# Designing a minibinder for TsaE

The target is the tRNA threonylcarbamoyladenosine biosynthesis protein TsaE from Actinomycetes.

Target sequence: MDEQVETVLHADGPEGTARVAAALAPHLRAGDAVLLTGELAAGKTTFVSALVAALGSQAAVSSPTFSLAQFYATPGPRVLHVDTYRLDDLTEFRDLGLDEYLDEVIALVEWGDLVAGEFVDPLRMHLAADPDDAAARRITVRGSARWAPALDALAAPAPSSTTP

Starting binder sequence: SFLRLIFKLNLRQFRFHVRKAAKRLEEMGGEEAEEEKEKVEKKAEEFDERAEEALKEGVSEEELRKLLEEMIELMKELVEIIDQ

The two are predicted to dock like this:
Amino acid sequence: MDEQVETVLHADGPEGTARVAAALAPHLRAGDAVLLTGELAAGKTTFVSALVAALGSQAAVSSPTFSLAQFYATPGPRVLHVDTYRLDDLTEFRDLGLDEYLDEVIALVEWGDLVAGEFVDPLRMHLAADPDDAAARRITVRGSARWAPALDALAAPAPSSTTP
Amino acid sequence: SFLRLIFKLNLRQFRFHVRKAAKRLEEMGGEEAEEEKEKVEKKAEEFDERAEEALKEGVSEEELRKLLEEMIELMKELVEIIDQ
């Protein structure tokens, strides 16, 4: 039986998304992958943007119509941002030849279900509108037991901050 | 350089879009689609050669950015074919 850990989070708009990203960022290392799923406009690219910023990049993150993958510089490992929406199958993904970079980057993969098997022990995040609050997002986070510290950090109450 | 890494990644994506556009034109069939497919493949091969030579010669960042911009415009054209 595979041991999986899971938590369900709520993010109240962009600030909530940014807090989730800030809590996750310290737990990502070169060789890690985060697979994002959810319907169109569920906030996947917004989360990628927030996470890239939390990793210390000043890059402008967007999801251009024809781009499948982009690099973003950080003070640490580079981010490889992948969007598989236009891919029909695994052969097309493999033809991009991204595997040579995977040990050196943090991979953030939108529409990650198609390619989940191509990553070693990825963190999976599913973003959906909250059925009880359309302005909020329900974020389901799942991974192997090694992700437990990250999930604990994500589930913890936001740090108390009285500074502006 | 980081620009060179970005350029190389985009060249792989360019090759992907060329293959997808050629496949789309083949699926459409007919003399006009076959002629367009041949033009696309020839233009892509010529650009690919220029891109590889630029990487080998170590051209300036300005020249590499101009080539990258040209590559992006070509990919937009290819996506229009793919999405027909």

All structures and outcomes here come from a structural model, so they are plausible predictions that no experiment has verified.

## Mutant 1

The template, meaning the best design so far, is initially the starting binder. On its first helix, L5 packs against target F71, R78 and Y101, and L9 against target A69, Q70 and F71. What do the substitutions L5K and L9F do?

Prediction: The mutant is far less likely to bind, and the model cannot place it confidently. Lysine may be repelled by target R78, or phenylalanine may be too bulky.

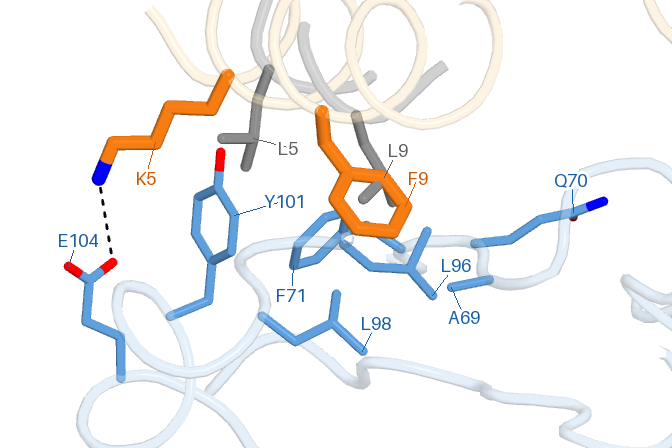
L5K and L9F near target A69, F71 and Y101, with old side chains gray, new ones orange and target residues blue. These views use one predicted model apiece and draw its polar contacts as dashes; a bond that most other predictions lack is treated as absent in the text.

## Mutant 2

Binder R12 contacts target L96, G97 and Y101 and forms a salt bridge with E100. I72, on helix 3, packs against target F66. How do R12L and I72D fare?

Prediction: A weaker binder is expected. L12 only grazes target L96 and G97, D72 loses contact, and binder R19 loses its bridge to target D95. Either substitution could be responsible.

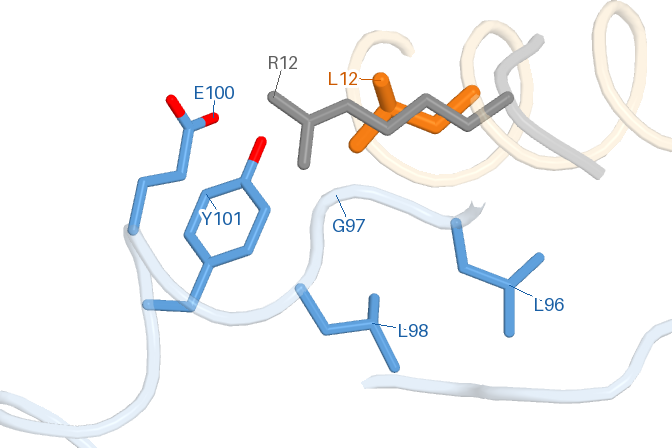
R12L beside target L96, G97 and E100.

## Mutant 3

Binder L5 lies against target F71, R78 and Y101, while R19 pairs with target D95. What follows from L5D and R19K?

Prediction: This is a better predicted binder and becomes the template. D5 still packs on target F71 and Y101 and gains a salt bridge with R78, which may outweigh repulsion from nearby E100. K19 makes no steady contact here, and binder I6 now reaches target F71. Neither substitution is tested alone.

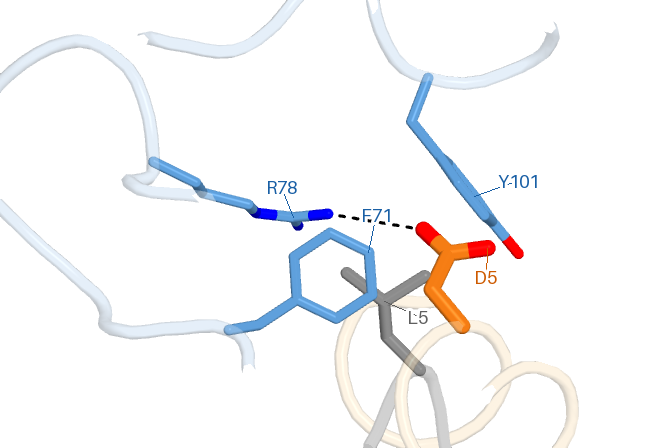
L5D among target F71, R78 and Y101.

## Mutant 4

Binder Q13 hydrogen-bonds to the backbone of target L68 and A69. H17 bonds to the backbone of target F66 and packs on that residue. What is the effect of Q13W with H17V?

Prediction: By the model, binding is much less likely. W13 bonds to the target's F66 backbone instead and reaches R86 and L87, while V17 loses contact. The original backbone bonds probably help position helix 1.

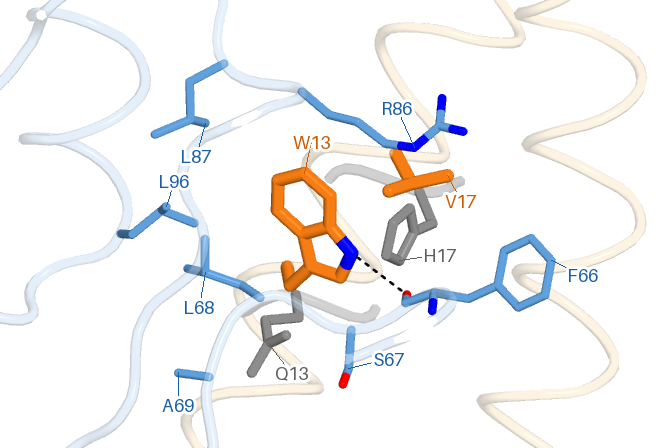
Q13W and H17V near target F66, L68 and A69.

## Mutant 5

Binder L9 touches target A69 and F71, Q13 bonds to the L68 and A69 backbone, F16 packs on L68, L87 and E92, and K76 rests on F66. How does the combination L9V, Q13W, F16Y and K76Y compare?

Prediction: It is a far poorer predicted binder. V9 moves to target L96, L98 and Y101, W13 packs without the backbone bonds, and Y16 loses contact, though Y76 stays on target F66. The pattern suggests that helix 1 has shifted.

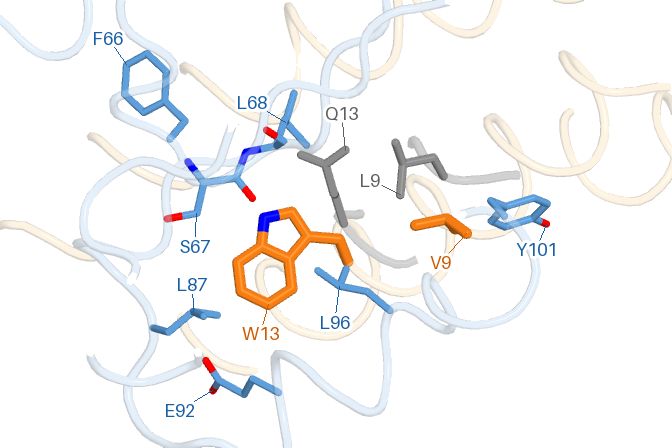
Q13W and L9V near target L68, L96 and Y101.

## Mutant 6

Binder H17 both packs on target F66 and bonds to its backbone. What does H17K do alone?

Prediction: The mutant is expected to be a much weaker binder. K17 keeps both contacts, but binder I72, M75 and K76 all leave target F66. Histidine's compact ring may help hold F66 where helix 3 can reach it.

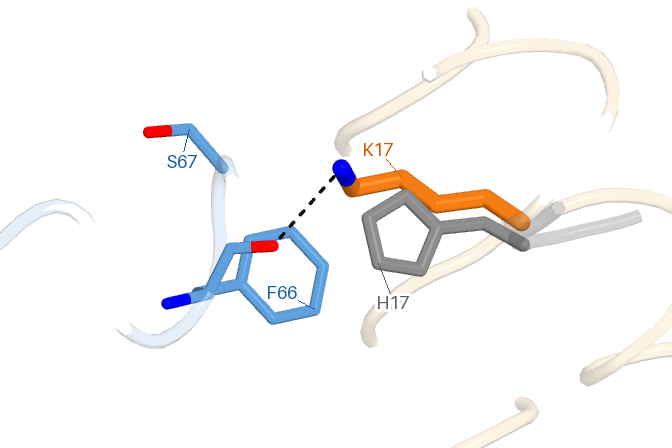
H17K beside target F66 and S67.

## Mutant 7

Binder Q13 packs on target L68 and bonds to the L68 and A69 backbone. What happens with Q13I?

Prediction: The modelled chance of binding drops sharply. I13 packs against target S67, L68 and A69, but its side chain cannot form hydrogen bonds, probably leaving polar backbone groups without a partner.

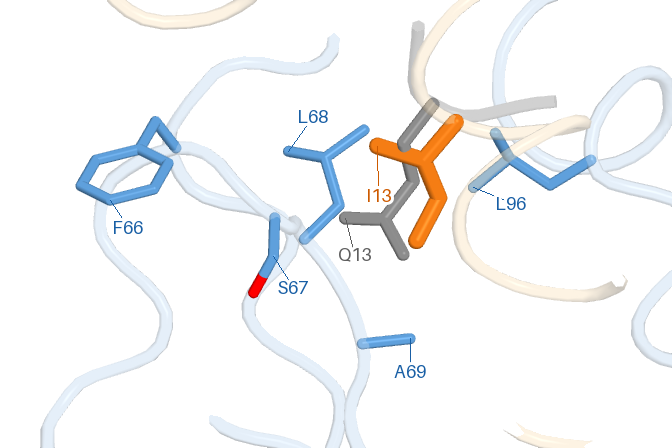
Q13I against target S67, L68 and A69.

## Mutant 8

Binder I6, on helix 1, packs against target F71. How does I6E compare?

Prediction: The mutant is more likely to bind, by the model, and takes over as template. E6 only brushes target F71, while binder F2 gains contact with target Y72 and V79 with target T65. A slightly different seating may help, but the contacts give no clear explanation.

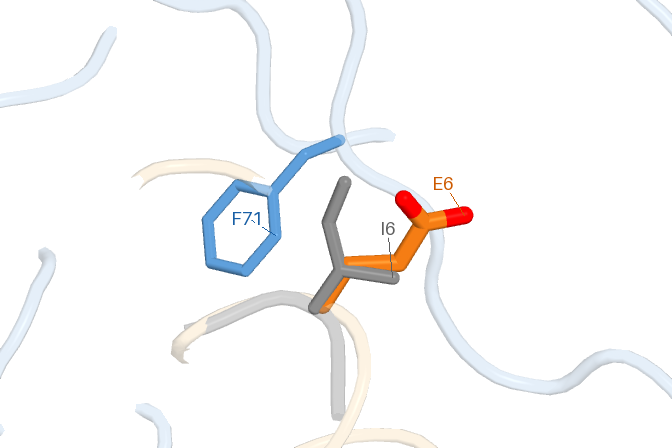
I6E beside target F71.

## Mutant 9

Binder R12 now bonds to the backbone of target L96 and G97 and pairs with E100. What results from R12G?

Prediction: The result is a poorer predicted binder. G12 scarcely touches target L96, and binder V79 leaves target T65, although L9 gains target Q70 and L80. Lost arginine contacts may matter in this template, as may glycine's tendency to loosen helices.

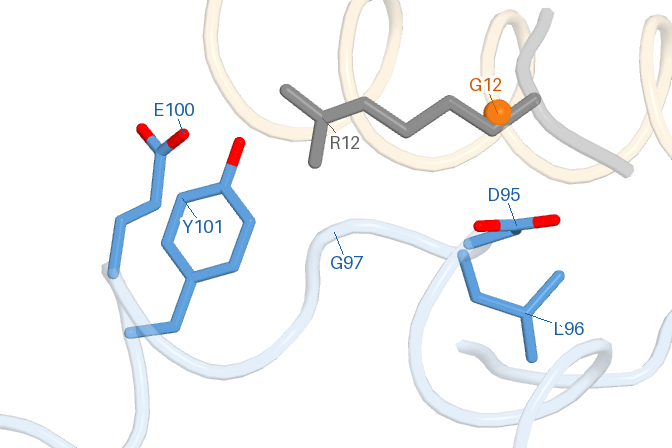
R12G near target L96, G97 and E100.

## Mutant 10

Binder F2 packs on target F71, Y72, A73 and R78, F16 on L68, L87 and E92, and V79 on T65 and F66. E32, on helix 2, has no steady contact. What do F2P, F16W, E32K and V79M do together?

Prediction: A stronger binder is expected, and it becomes the template. W16 and M79 keep their predecessors' contacts and both reach target R86, with W16 also hydrogen-bonding to target E92. P2 only skims target R78, and K32 remains out of contact. The larger side chains at 16 and 79 plausibly fit better, though no substitution is isolated.

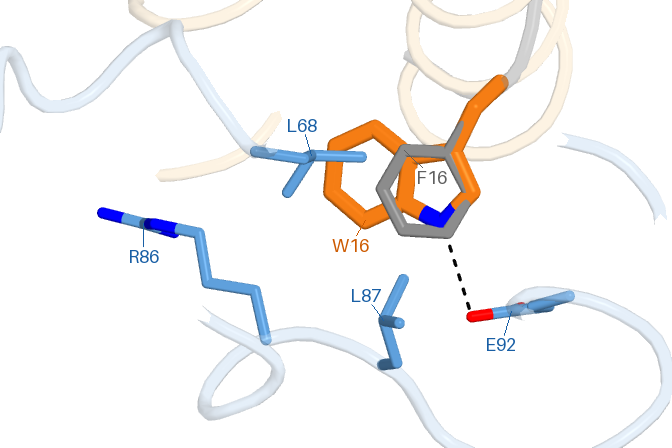
F16W among target L68, R86, L87 and E92.

## Mutant 11

In this template, binder K19 forms a salt bridge with target D95, and M75 packs on target F66. How do K19E and M75K fare?

Prediction: This mutant is much less likely to bind in the model. Both new residues lose contact, and binder R12 and Q13 lose backbone bonds to the target. Glutamate may be repelled by target D95, and lysine may cover F66 less well than methionine.

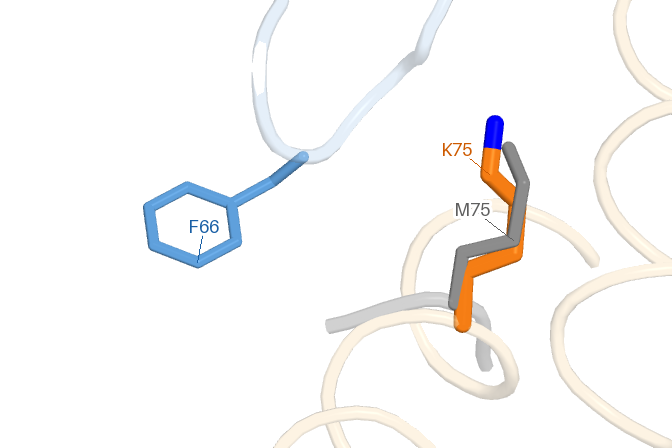
M75K beside target F66.

## Mutant 12

Binder Q13 still packs on target L68 and A69 and bonds to their backbone. What does Q13W do by itself?

Prediction: It gives a far poorer predicted binder. W13 bonds to the target's F66 backbone and spreads across S67, L68, R86, L87 and L96, while binder K8 loses a salt bridge with target E100. Broader packing apparently cannot replace glutamine's particular hydrogen bonds.

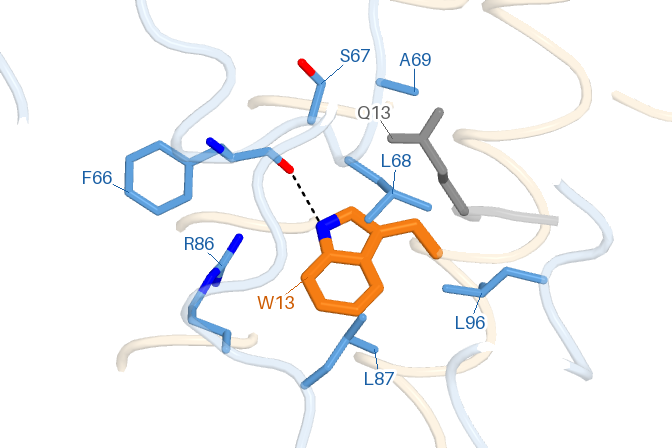
Q13W near target F66, L68, R86 and L87.

## Mutant 13

Binder K8 and R12 pair with target E100, W16 packs on target L68, R86, L87 and E92, and D83 pairs with target R86. What follows from K8E, R12E, W16M and D83S?

Prediction: A much weaker binder is expected. All three salt bridges disappear, E8 sits near the like charge of target E100, and M16 lacks both the R86 contact and the hydrogen bond to E92. Charge repulsion probably contributes, but the effects cannot be separated.

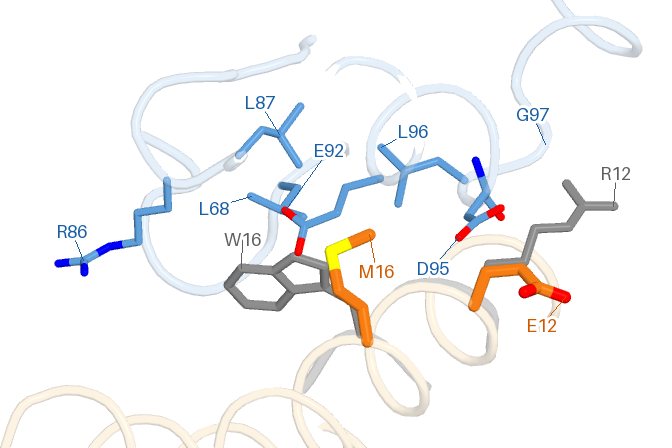
W16M and R12E near target L87, E92 and L96.

## Mutant 14

Binder Q13 bonds to the backbone of target L68 and A69, and K19 pairs with target D95. How does Q13Y with K19R compare?

Prediction: The model makes binding far less likely. Y13 packs on target S67, L68 and L96 without the backbone bonds, and R19 has no steady contact. Changes elsewhere resemble those with Q13W alone, suggesting that position 13 is the main cause.

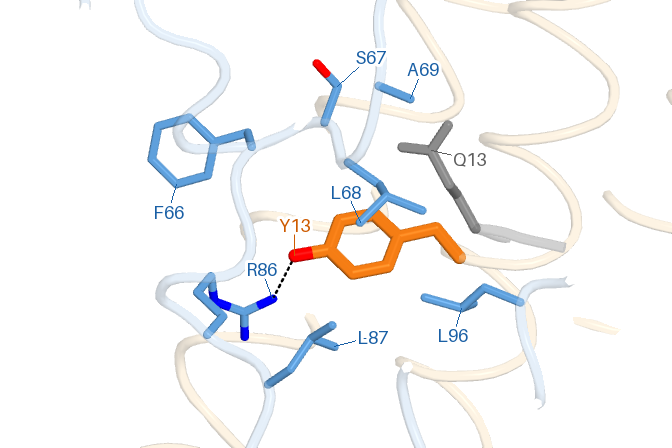
Q13Y near target S67, L68 and L96.

## Mutant 15

Binder R12 bonds to the backbone of target L96 and G97 and pairs with E100. What is the effect of R12Q?

Prediction: The mutant is about as good a predicted binder as the template, which is retained. Q12 keeps only the packing on target L96, and binder L9 gains target Q70. Arginine's polar contacts seem dispensable here.

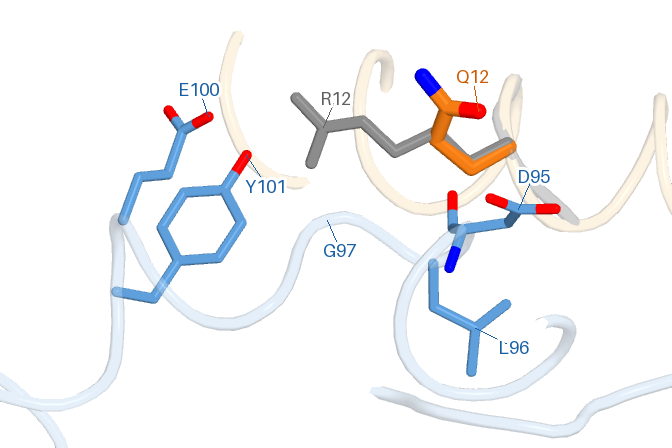
R12Q near target L96, G97 and E100.

## Mutant 16

Binder K20 forms salt bridges with target D88 and E92. What happens with K20Y?

Prediction: It is expected to be a far weaker binder. Y20 merely grazes target R86, and binder D83 loses its bridge to that residue. Binder K23 picks up target D88, but this apparently cannot replace a positive charge reaching both acids.

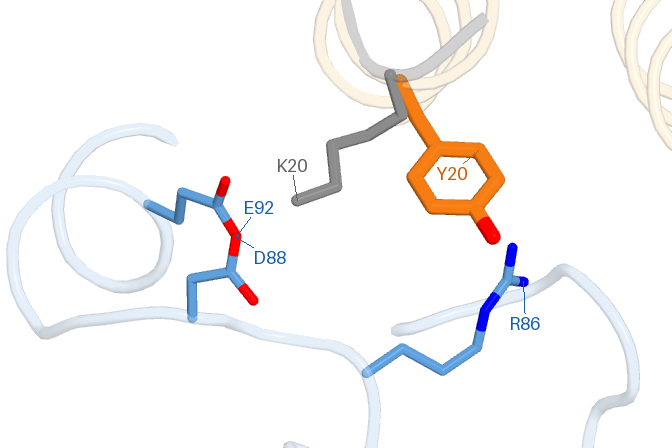
K20Y near target R86, D88 and E92.

## Mutant 17

Binder D5 pairs with target R78 and packs on F71 and Y101, E6 brushes F71, L9 packs on A69 and F71, and M79 touches T65, F66 and R86. What do D5Y, E6L, L9R and M79V do?

Prediction: By the model, this mutant is much less likely to bind, and no reliable binding arrangement emerges. Losing the R78 salt bridge or putting arginine against a nonpolar patch could each contribute.

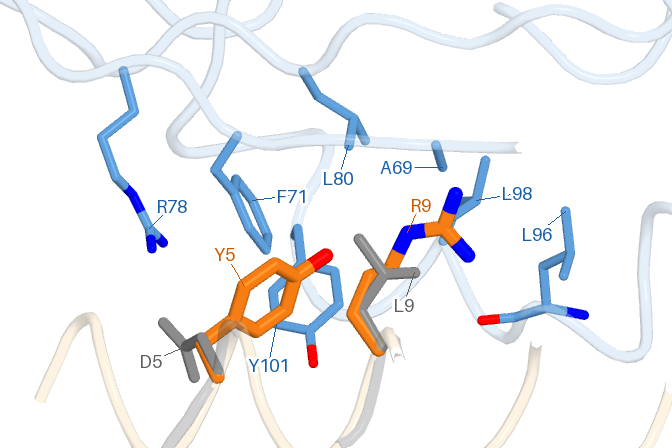
L9R and D5Y, laid onto the template's pose, near target A69, F71, R78 and Y101.

## Mutant 18

Binder R12 contacts target L96, G97 and E100, whereas E35, E46 and K56 on helix 2 have no steady target contact. How do R12G, E35R, E46A and K56R fare together?

Prediction: The modelled likelihood of binding is about unchanged, so the template stays. G12 hardly touches target L96, binder L9 gains target Q70 and L80, and the helix 2 residues remain out of contact. R12G was costly in mutant 9, so the newer template or the accompanying substitutions may compensate.

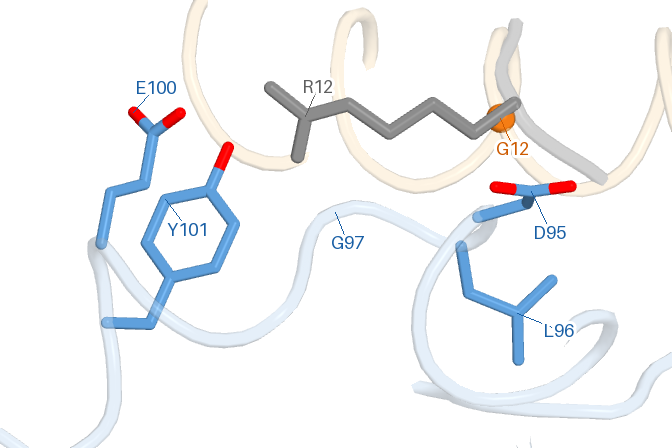
R12G near target D95, L96, G97 and E100.

## The overall best design

Mutant 10 is the best design and a far better predicted binder than the start, with a confidently modelled interface. It carries F2P, L5D, I6E, F16W, R19K, E32K and V79M.

Final binder sequence: SPLRDEFKLNLRQFRWHVKKAAKRLEEMGGEKAEEEKEKVEKKAEEFDERAEEALKEGVSEEELRKLLEEMIELMKELMEIIDQ

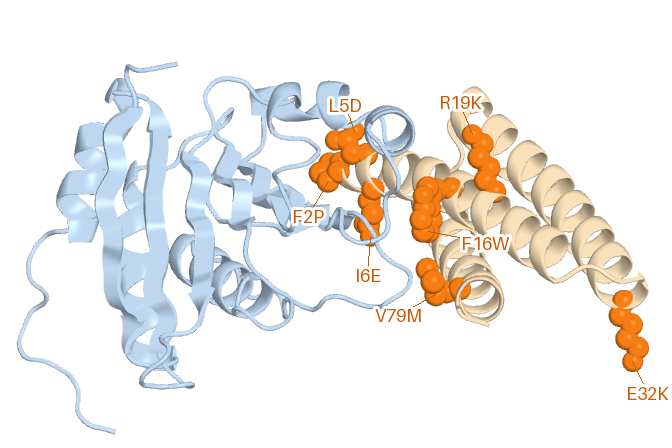
The final complex, with the target pale blue, the binder pale orange and side chains that differ from the start as orange spheres.

## What the predictions favor

On helix 1, the predictions favor glutamine at 13 for the backbone of target L68 and A69, histidine at 17 for target F66, and lysine at 20 for target D88 and E92. Single substitutions at each position bring large predicted losses. Avoid aromatic or nonpolar replacements at 13, even when they add packing, as well as lysine at 17 and tyrosine at 20.

Evidence from combined substitutions is less direct. It favors aspartate at binder position 5 beside target R78, leucine at 9 against target A69 and F71, and tryptophan at 16 against target L68, R86, L87 and E92. On helix 3, it favors nonpolar side chains at 72, 75 and 79 around target F66, with charges best avoided at 72 and 75.

Acids also appear unfavorable at binder positions 8, 12 and 19, which face target E100 and D95, although position 12 accepts a neutral glutamine. At position 6, glutamate is preferred to isoleucine despite making less contact with the target.